Researcher: The target is a DUF5615 domain-containing protein: MNFLVDVNLPKHFSFFNHSNFLHLVDINPCMTDEEVWDYALEKGYTILTKDSDFYYKCLKNKVSPKIIQFRLGNVTLKQLHEYFKEHWEELVRQIEQATLVLAERDKLTILV

The starting nanobody, numbered sequentially like the target, is: QVQLVETGGGLVQPGGSLRLSCTASGFTFGDHQMNWVRQAPGKGLEWLSGISGNGDRTYYADSVKGRFTISRDNAKNTLYLQMNSLQPDDTAVYFCAKGFLIIILGRPTTEGLDYWGQGTQVTVSS

Predicted structure:
Amino acid sequence: MNFLVDVNLPKHFSFFNHSNFLHLVDINPCMTDEEVWDYALEKGYTILTKDSDFYYKCLKNKVSPKIIQFRLGNVTLKQLHEYFKEHWEELVRQIEQATLVLAERDKLTILV
Amino acid sequence: QVQLVETGGGLVQPGGSLRLSCTASGFTFGDHQMNWVRQAPGKGLEWLSGISGNGDRTYYADSVKGRFTISRDNAKNTLYLQMNSLQPDDTAVYFCAKGFLIIILGRPTTEGLDYWGQGTQVTVSS
Repeated sequence: MNFLVDVNLPKHFSFFNHSNFLHLVDINPCMTDEEVWDYALEKGYTILTKDSDFYYKCLKNKVSPKIIQFRLGNVTLKQLHEYFKEHWEELVRQIEQATLVLAERDKLTILV
Repeated sequence: QVQLVETGGGLVQPGGSLRLSCTASGFTFGDHQMNWVRQAPGKGLEWLSGISGNGDRTYYADSVKGRFTISRDNAKNTLYLQMNSLQPDDTAVYFCAKGFLIIILGRPTTEGLDYWGQGTQVTVSS
């Protein structure tokens, strides 16, 4: 599974230091949400983002890329690393069968 | 007002099959994720499966994956659950519910399900 990392997530975050992560800042940091959506659909990428606009776009459209949206509040980089270390494998497992996963500190909301 | 009515429950022998139906009214059925949930005697609620509004995406709990198939007919406002290879442990009241799957501490919950039917009894027994 290949991931498209939105500009609102840290570029230098160590979990994203693998060939299956493509950073929007390395392609075009000025892409609109529509352009990001279309690119993810065309290339088969799962979008990683903090932006809620993709959640609502997913609800309105019959065709959607896979999306993991993070809603963790104000977290330090250390807390973010701890979250990914604890939950990343589950997030990947859940999004394999779903359209969108809304990831919060203590719960996941699954949009099939 | 939202109304969900389950039918098709009954008595079935081990290894048998059964198809449940859920007729929906009071909302635009094809715009909403639908789910099946069961409650075995003396047990808590167990989320089983979910399906997207247009029917293109389905999700299953590990306990029923490969044996149960969720589907919908939006023209008839009806949700279905095809249950195959039924075993005594599948005995439960089965509910149709509208809403999203919420996972807490790695466990599926029913917390995101806001409207429920009354349930239909499925009994698997020789």

Modeller: All structures and binding outcomes here are computed predictions, and none is an experimental measurement.

Researcher: What does Q33F, in the binder's CDR1, do?

Modeller: It is predicted to be very harmful. Q33 lies against target V112 and hydrogen-bonds to its backbone, which a phenylalanine side chain cannot do. The candidate has no reliably predicted placement on the target.

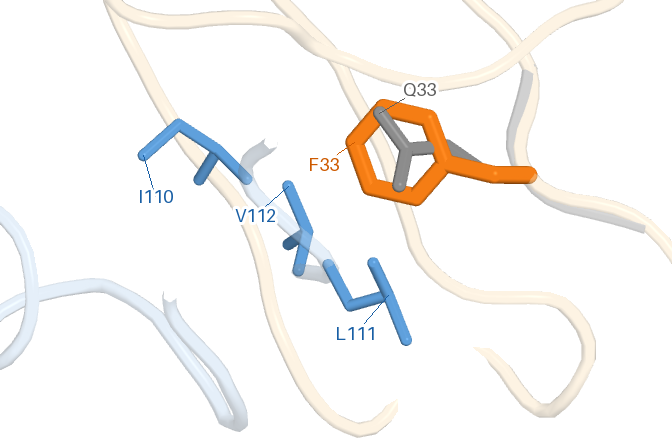
Q33F overlaid on the earlier pose, with the old side chain gray, the new one orange and target I110, L111 and V112 blue. The close-ups each come from a single predicted structure, whose polar contacts are dashed; the text goes by what most predictions agree on, which may be fewer bonds.

Researcher: And I104R, in CDR3?

Modeller: This candidate is far more likely to bind, by the model. Isoleucine only grazes target D106 and K107. Arginine forms a salt bridge with D106 and rests against K107, apparently outweighing the repulsion from that lysine. This becomes the template, the design that further mutations build on.

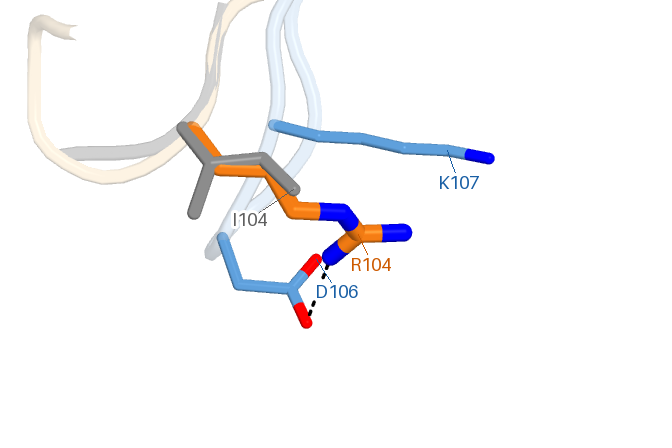
I104R beside target D106 and K107.

Researcher: What about R57W, in CDR2?

Modeller: A much weaker binder is expected. Tryptophan keeps arginine's hydrogen bond to target T99 and contact with V112, and leans on K66. However, binder Y59 loses contact with target I110, so the bulky ring may disturb its neighbours.

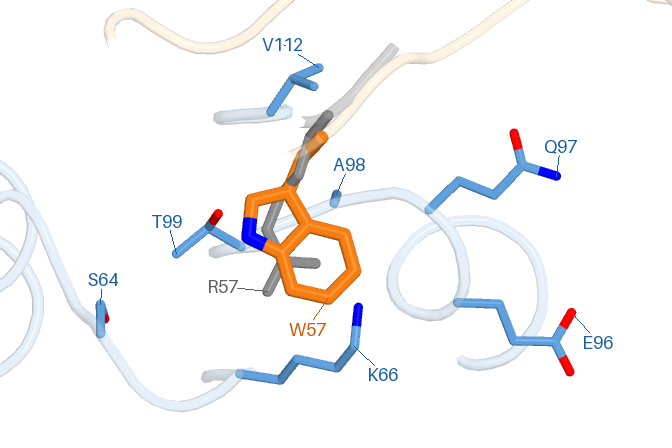
R57W among target K66, T99 and V112.

Researcher: How does Q33F fare with R104 present?

Modeller: It is again predicted to be very harmful. Glutamine's bond to the target V112 backbone is given up, and no dependable binding arrangement emerges.

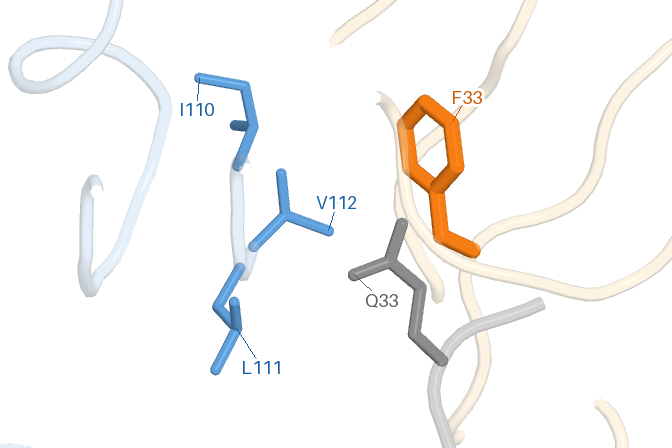
Q33F near target I110, L111 and V112.

Researcher: What happens with L101I, in CDR3?

Modeller: It is predicted to be harmless, without improving the template. Both residues sit against target I110 and share a backbone hydrogen bond with it, which probably explains the tolerance. L101 stays.

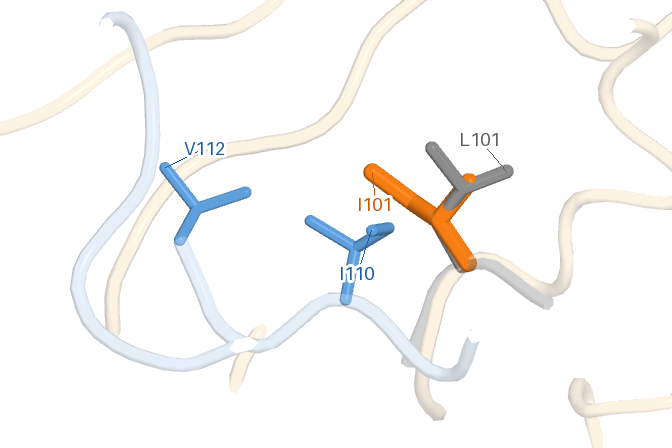
L101I beside target I110 and V112.

Researcher: And its neighbour, F100M?

Modeller: Binding is about as likely as before, by the model. Methionine preserves phenylalanine's contact with target L111 and also reaches T109, suggesting that either hydrophobic side chain suits this strand. F100 stays.

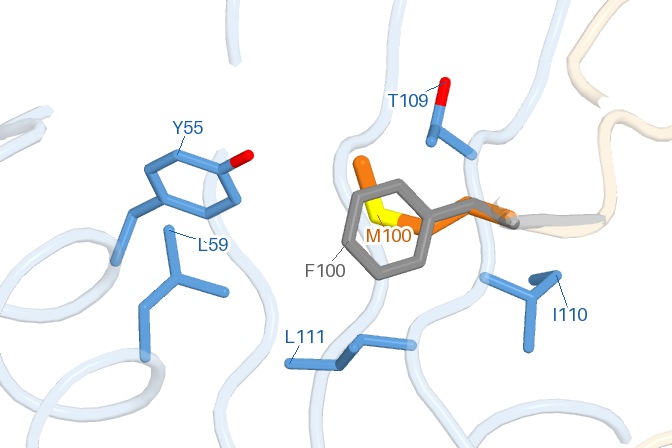
F100M with target L59, T109 and L111.

Researcher: What does R57N do?

Modeller: It is predicted to be helpful and joins I104R in the template. Asparagine gives up the contacts with target T99 but still touches V112, while binder N54 gains a hydrogen bond to the target K62 backbone. Removing a positive charge near target K66 may help, provided the replacement avoids tryptophan's bulk.

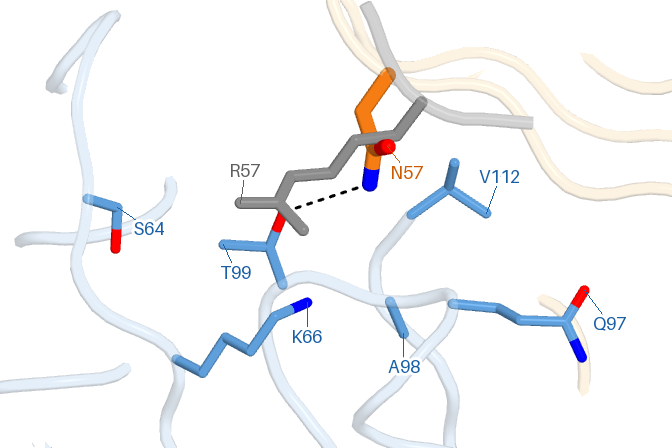
R57N among target K66, T99 and V112.

Researcher: What if position 104 goes back, with R104I?

Modeller: The candidate is expected to be a weaker binder. The salt bridge to target D106 disappears, and binder I102 loses contact with target T109. A new backbone hydrogen bond between binder L105 and target D106 seems insufficient compensation.

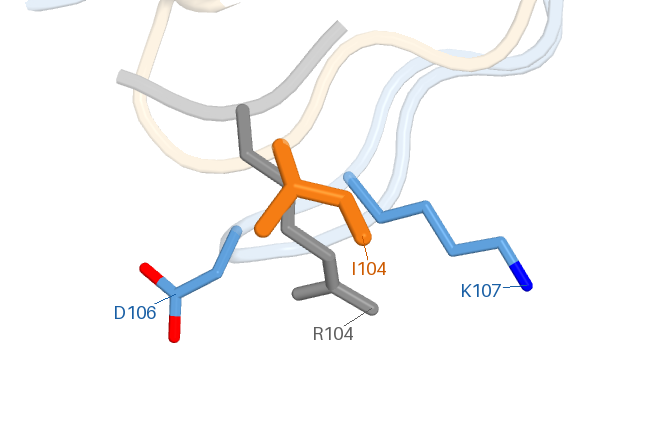
R104I beside target D106 and K107.

Researcher: How about Y59F, in CDR2?

Modeller: Binding is less likely, by the model. The ring still covers target Q97, I110 and V112, but without the hydroxyl it touches Q94 instead of hydrogen-bonding to it. A bare ring may be a poor partner for that polar side chain.

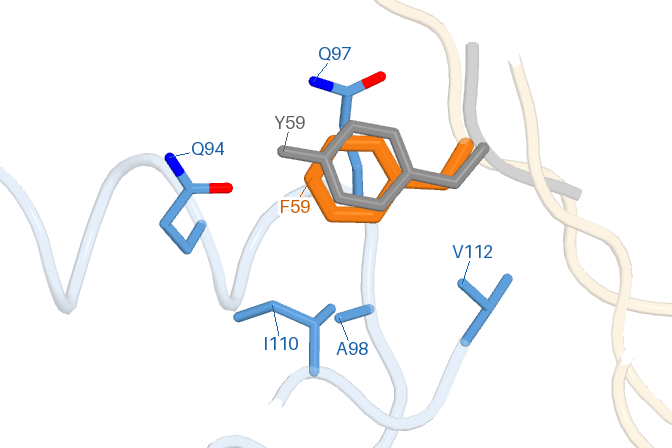
Y59F among target Q94, Q97, I110 and V112.

Researcher: And Y59Q?

Modeller: That mutation is predicted to be harmless. Glutamine loses contact with target I110, but keeps the Q94 hydrogen bond and adds others to the Q94 and Q97 backbones. Binder S52 and N57 gain contacts, while N54 loses its bond to target K62. These changes may cancel out, and Y59 stays.

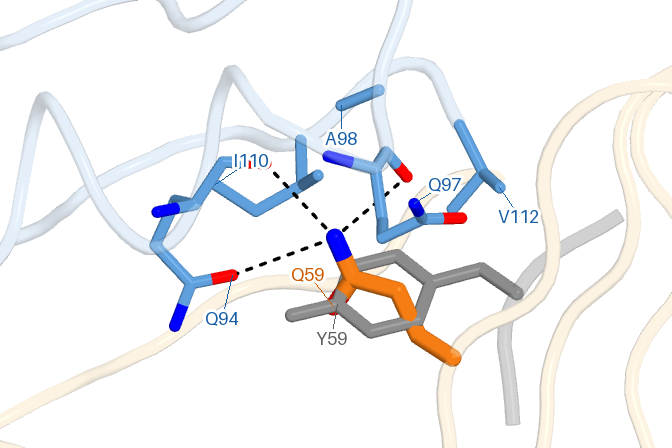
Y59Q among target Q94, Q97, A98 and V112.

Researcher: What does T58I do next door?

Modeller: It is predicted to be harmful. Both side chains merely brush target Q97 and V112, so the contacts do not explain the loss.

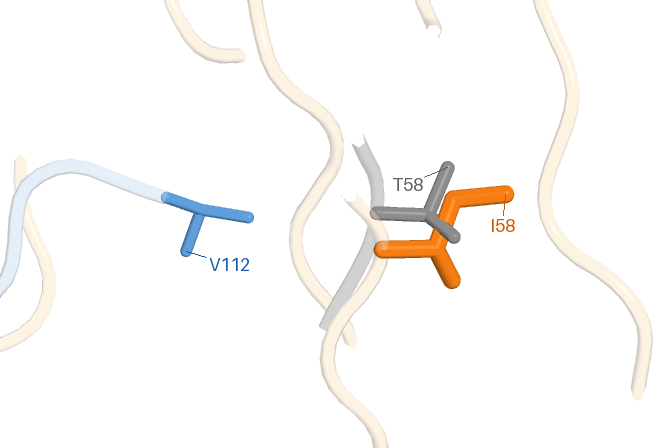
T58I near target V112.

Researcher: And S52T, also in CDR2?

Modeller: This candidate is far less likely to bind, by the model. Threonine presses against target V112, which serine hardly reaches, and binder N54 loses its bond to the target K62 backbone. The added methyl group may displace the loop.

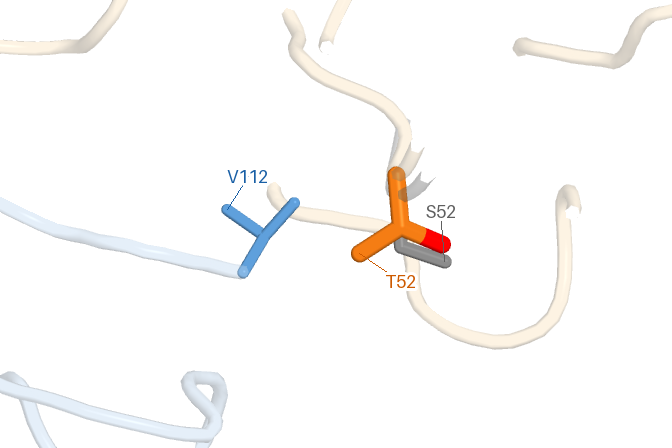
S52T beside target V112.

Researcher: How does Y59L compare with the template?

Modeller: It is expected to bind about equally well and is not carried forward. Of tyrosine's target contacts, leucine keeps only V112, against which binder S52 now settles too. The hydrogen bond to target Q94 thus seems dispensable, and its loss alone cannot explain Y59F.

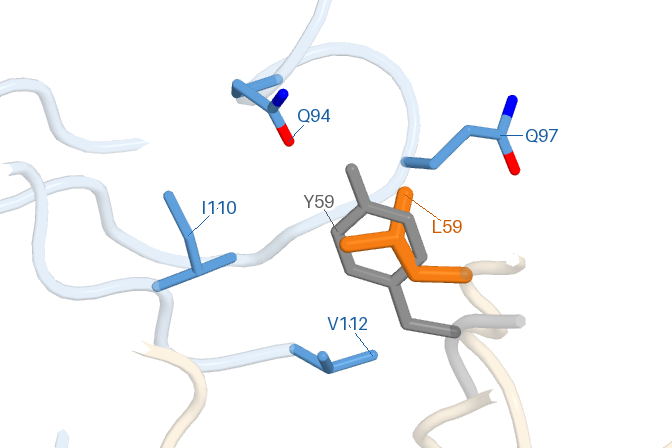
Y59L among target Q94, Q97, I110 and V112.

Researcher: What about I102L, in CDR3?

Modeller: A weaker binder is expected. Both isomers lie against target K107 and T109, so the contacts offer no explanation. Isoleucine's branching close to the backbone may better suit an extended chain.

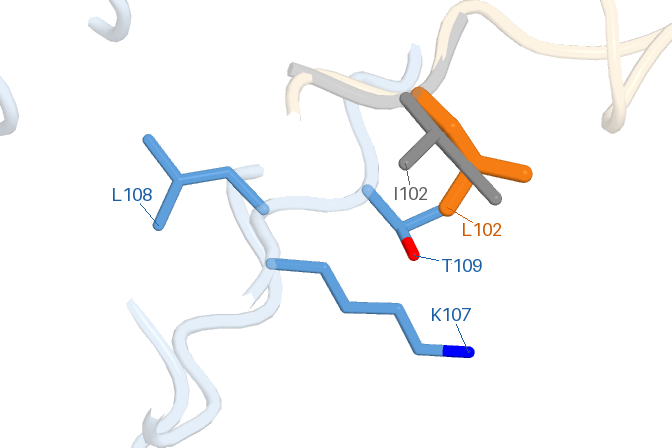
I102L alongside target K107, L108 and T109.

Researcher: And R104Q?

Modeller: It is predicted to be very harmful. Glutamine still touches target K107 and removes the repulsion there, but cannot form the salt bridge with D106. Together with R104I, this suggests that positive charge matters here.

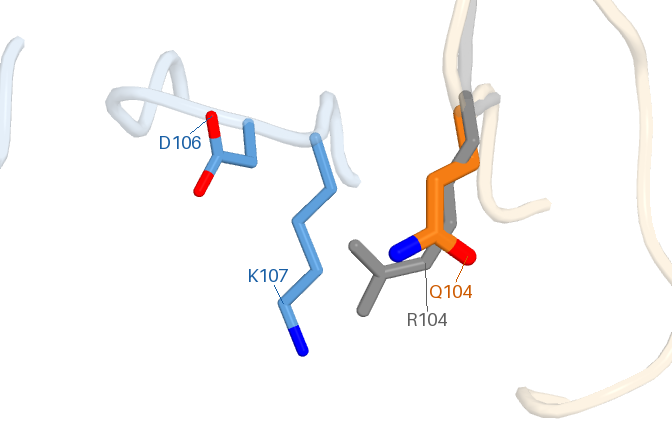
R104Q beside target D106 and K107.

Researcher: What happens with I51F, in CDR2?

Modeller: This candidate is expected to be a stronger binder and becomes the template. Either residue only skims target V112, so the effect is probably indirect. Binder S52 now rests on V112, and binder N54's hydrogen bond with target K62 becomes one between the two backbones.

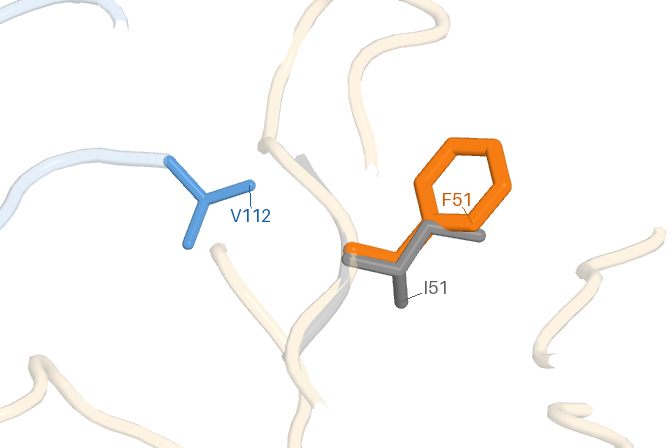
I51F near target V112.

Researcher: What does Q33A do on that template?

Modeller: It makes binding less likely, by the model. Alanine gives up glutamine's hold on target V112 and finds no lasting contact. Binder Y59 switches its hydrogen bond from target Q94 to the V112 backbone, while N54 and N57 lose bonds to target K62 and Q97, respectively. Q33 may therefore help position CDR2.

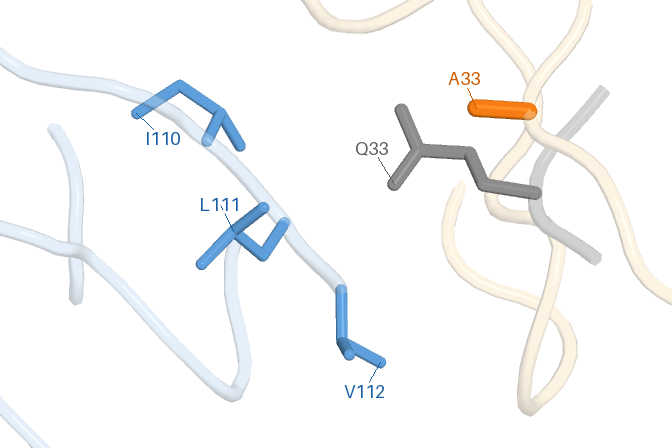
Q33A near target I110, L111 and V112.

Researcher: And N54W, in CDR2?

Modeller: It is predicted to be harmless, and the template keeps N54. Tryptophan trades hydrogen bonds to the backbones of target L59 and K62 for hydrophobic contact with L59, apparently an even exchange.

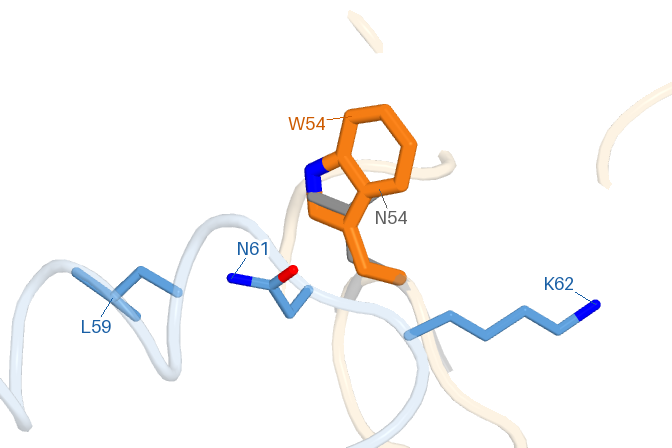
N54W among target L59, N61 and K62.

Researcher: Which design ranks highest overall?

Modeller: The I51F/R57N/I104R candidate, which has a confidently predicted interface and is expected to be a much stronger binder than the start: QVQLVETGGGLVQPGGSLRLSCTASGFTFGDHQMNWVRQAPGKGLEWLSGFSGNGDNTYYADSVKGRFTISRDNAKNTLYLQMNSLQPDDTAVYFCAKGFLIIRLGRPTTEGLDYWGQGTQVTVSS

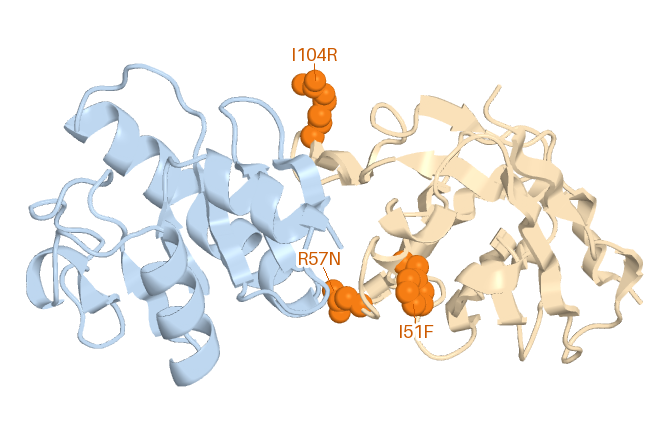
The final complex, with the target pale blue, the binder pale orange and the I51F/R57N/I104R side chains as orange spheres.

Researcher: What does this target want from a binder?

Modeller: The predictions favor a hydrophobic CDR3 stretch along the target's last strand, with binder L101 and I103 making backbone hydrogen bonds to target I110 and L108. Position 100 accepts phenylalanine or methionine and 101 accepts leucine or isoleucine, whereas 102 prefers isoleucine to leucine. At 104 they favor arginine over isoleucine or glutamine, plausibly for its charge near target D106, although that salt bridge is absent from the final predicted structure.

Around target V112, they favor glutamine at binder position 33 to bond with the backbone, a small serine at 52 and a compact, neutral asparagine at 57, with F51 and T58 at the margin. Position 59 accepts tyrosine, glutamine or leucine, and 54 accepts asparagine or tryptophan. The predictions weigh most heavily against phenylalanine at 33, threonine at 52, tryptophan at 57 and glutamine at 104, and also against alanine at 33, isoleucine at 58 and phenylalanine at 59.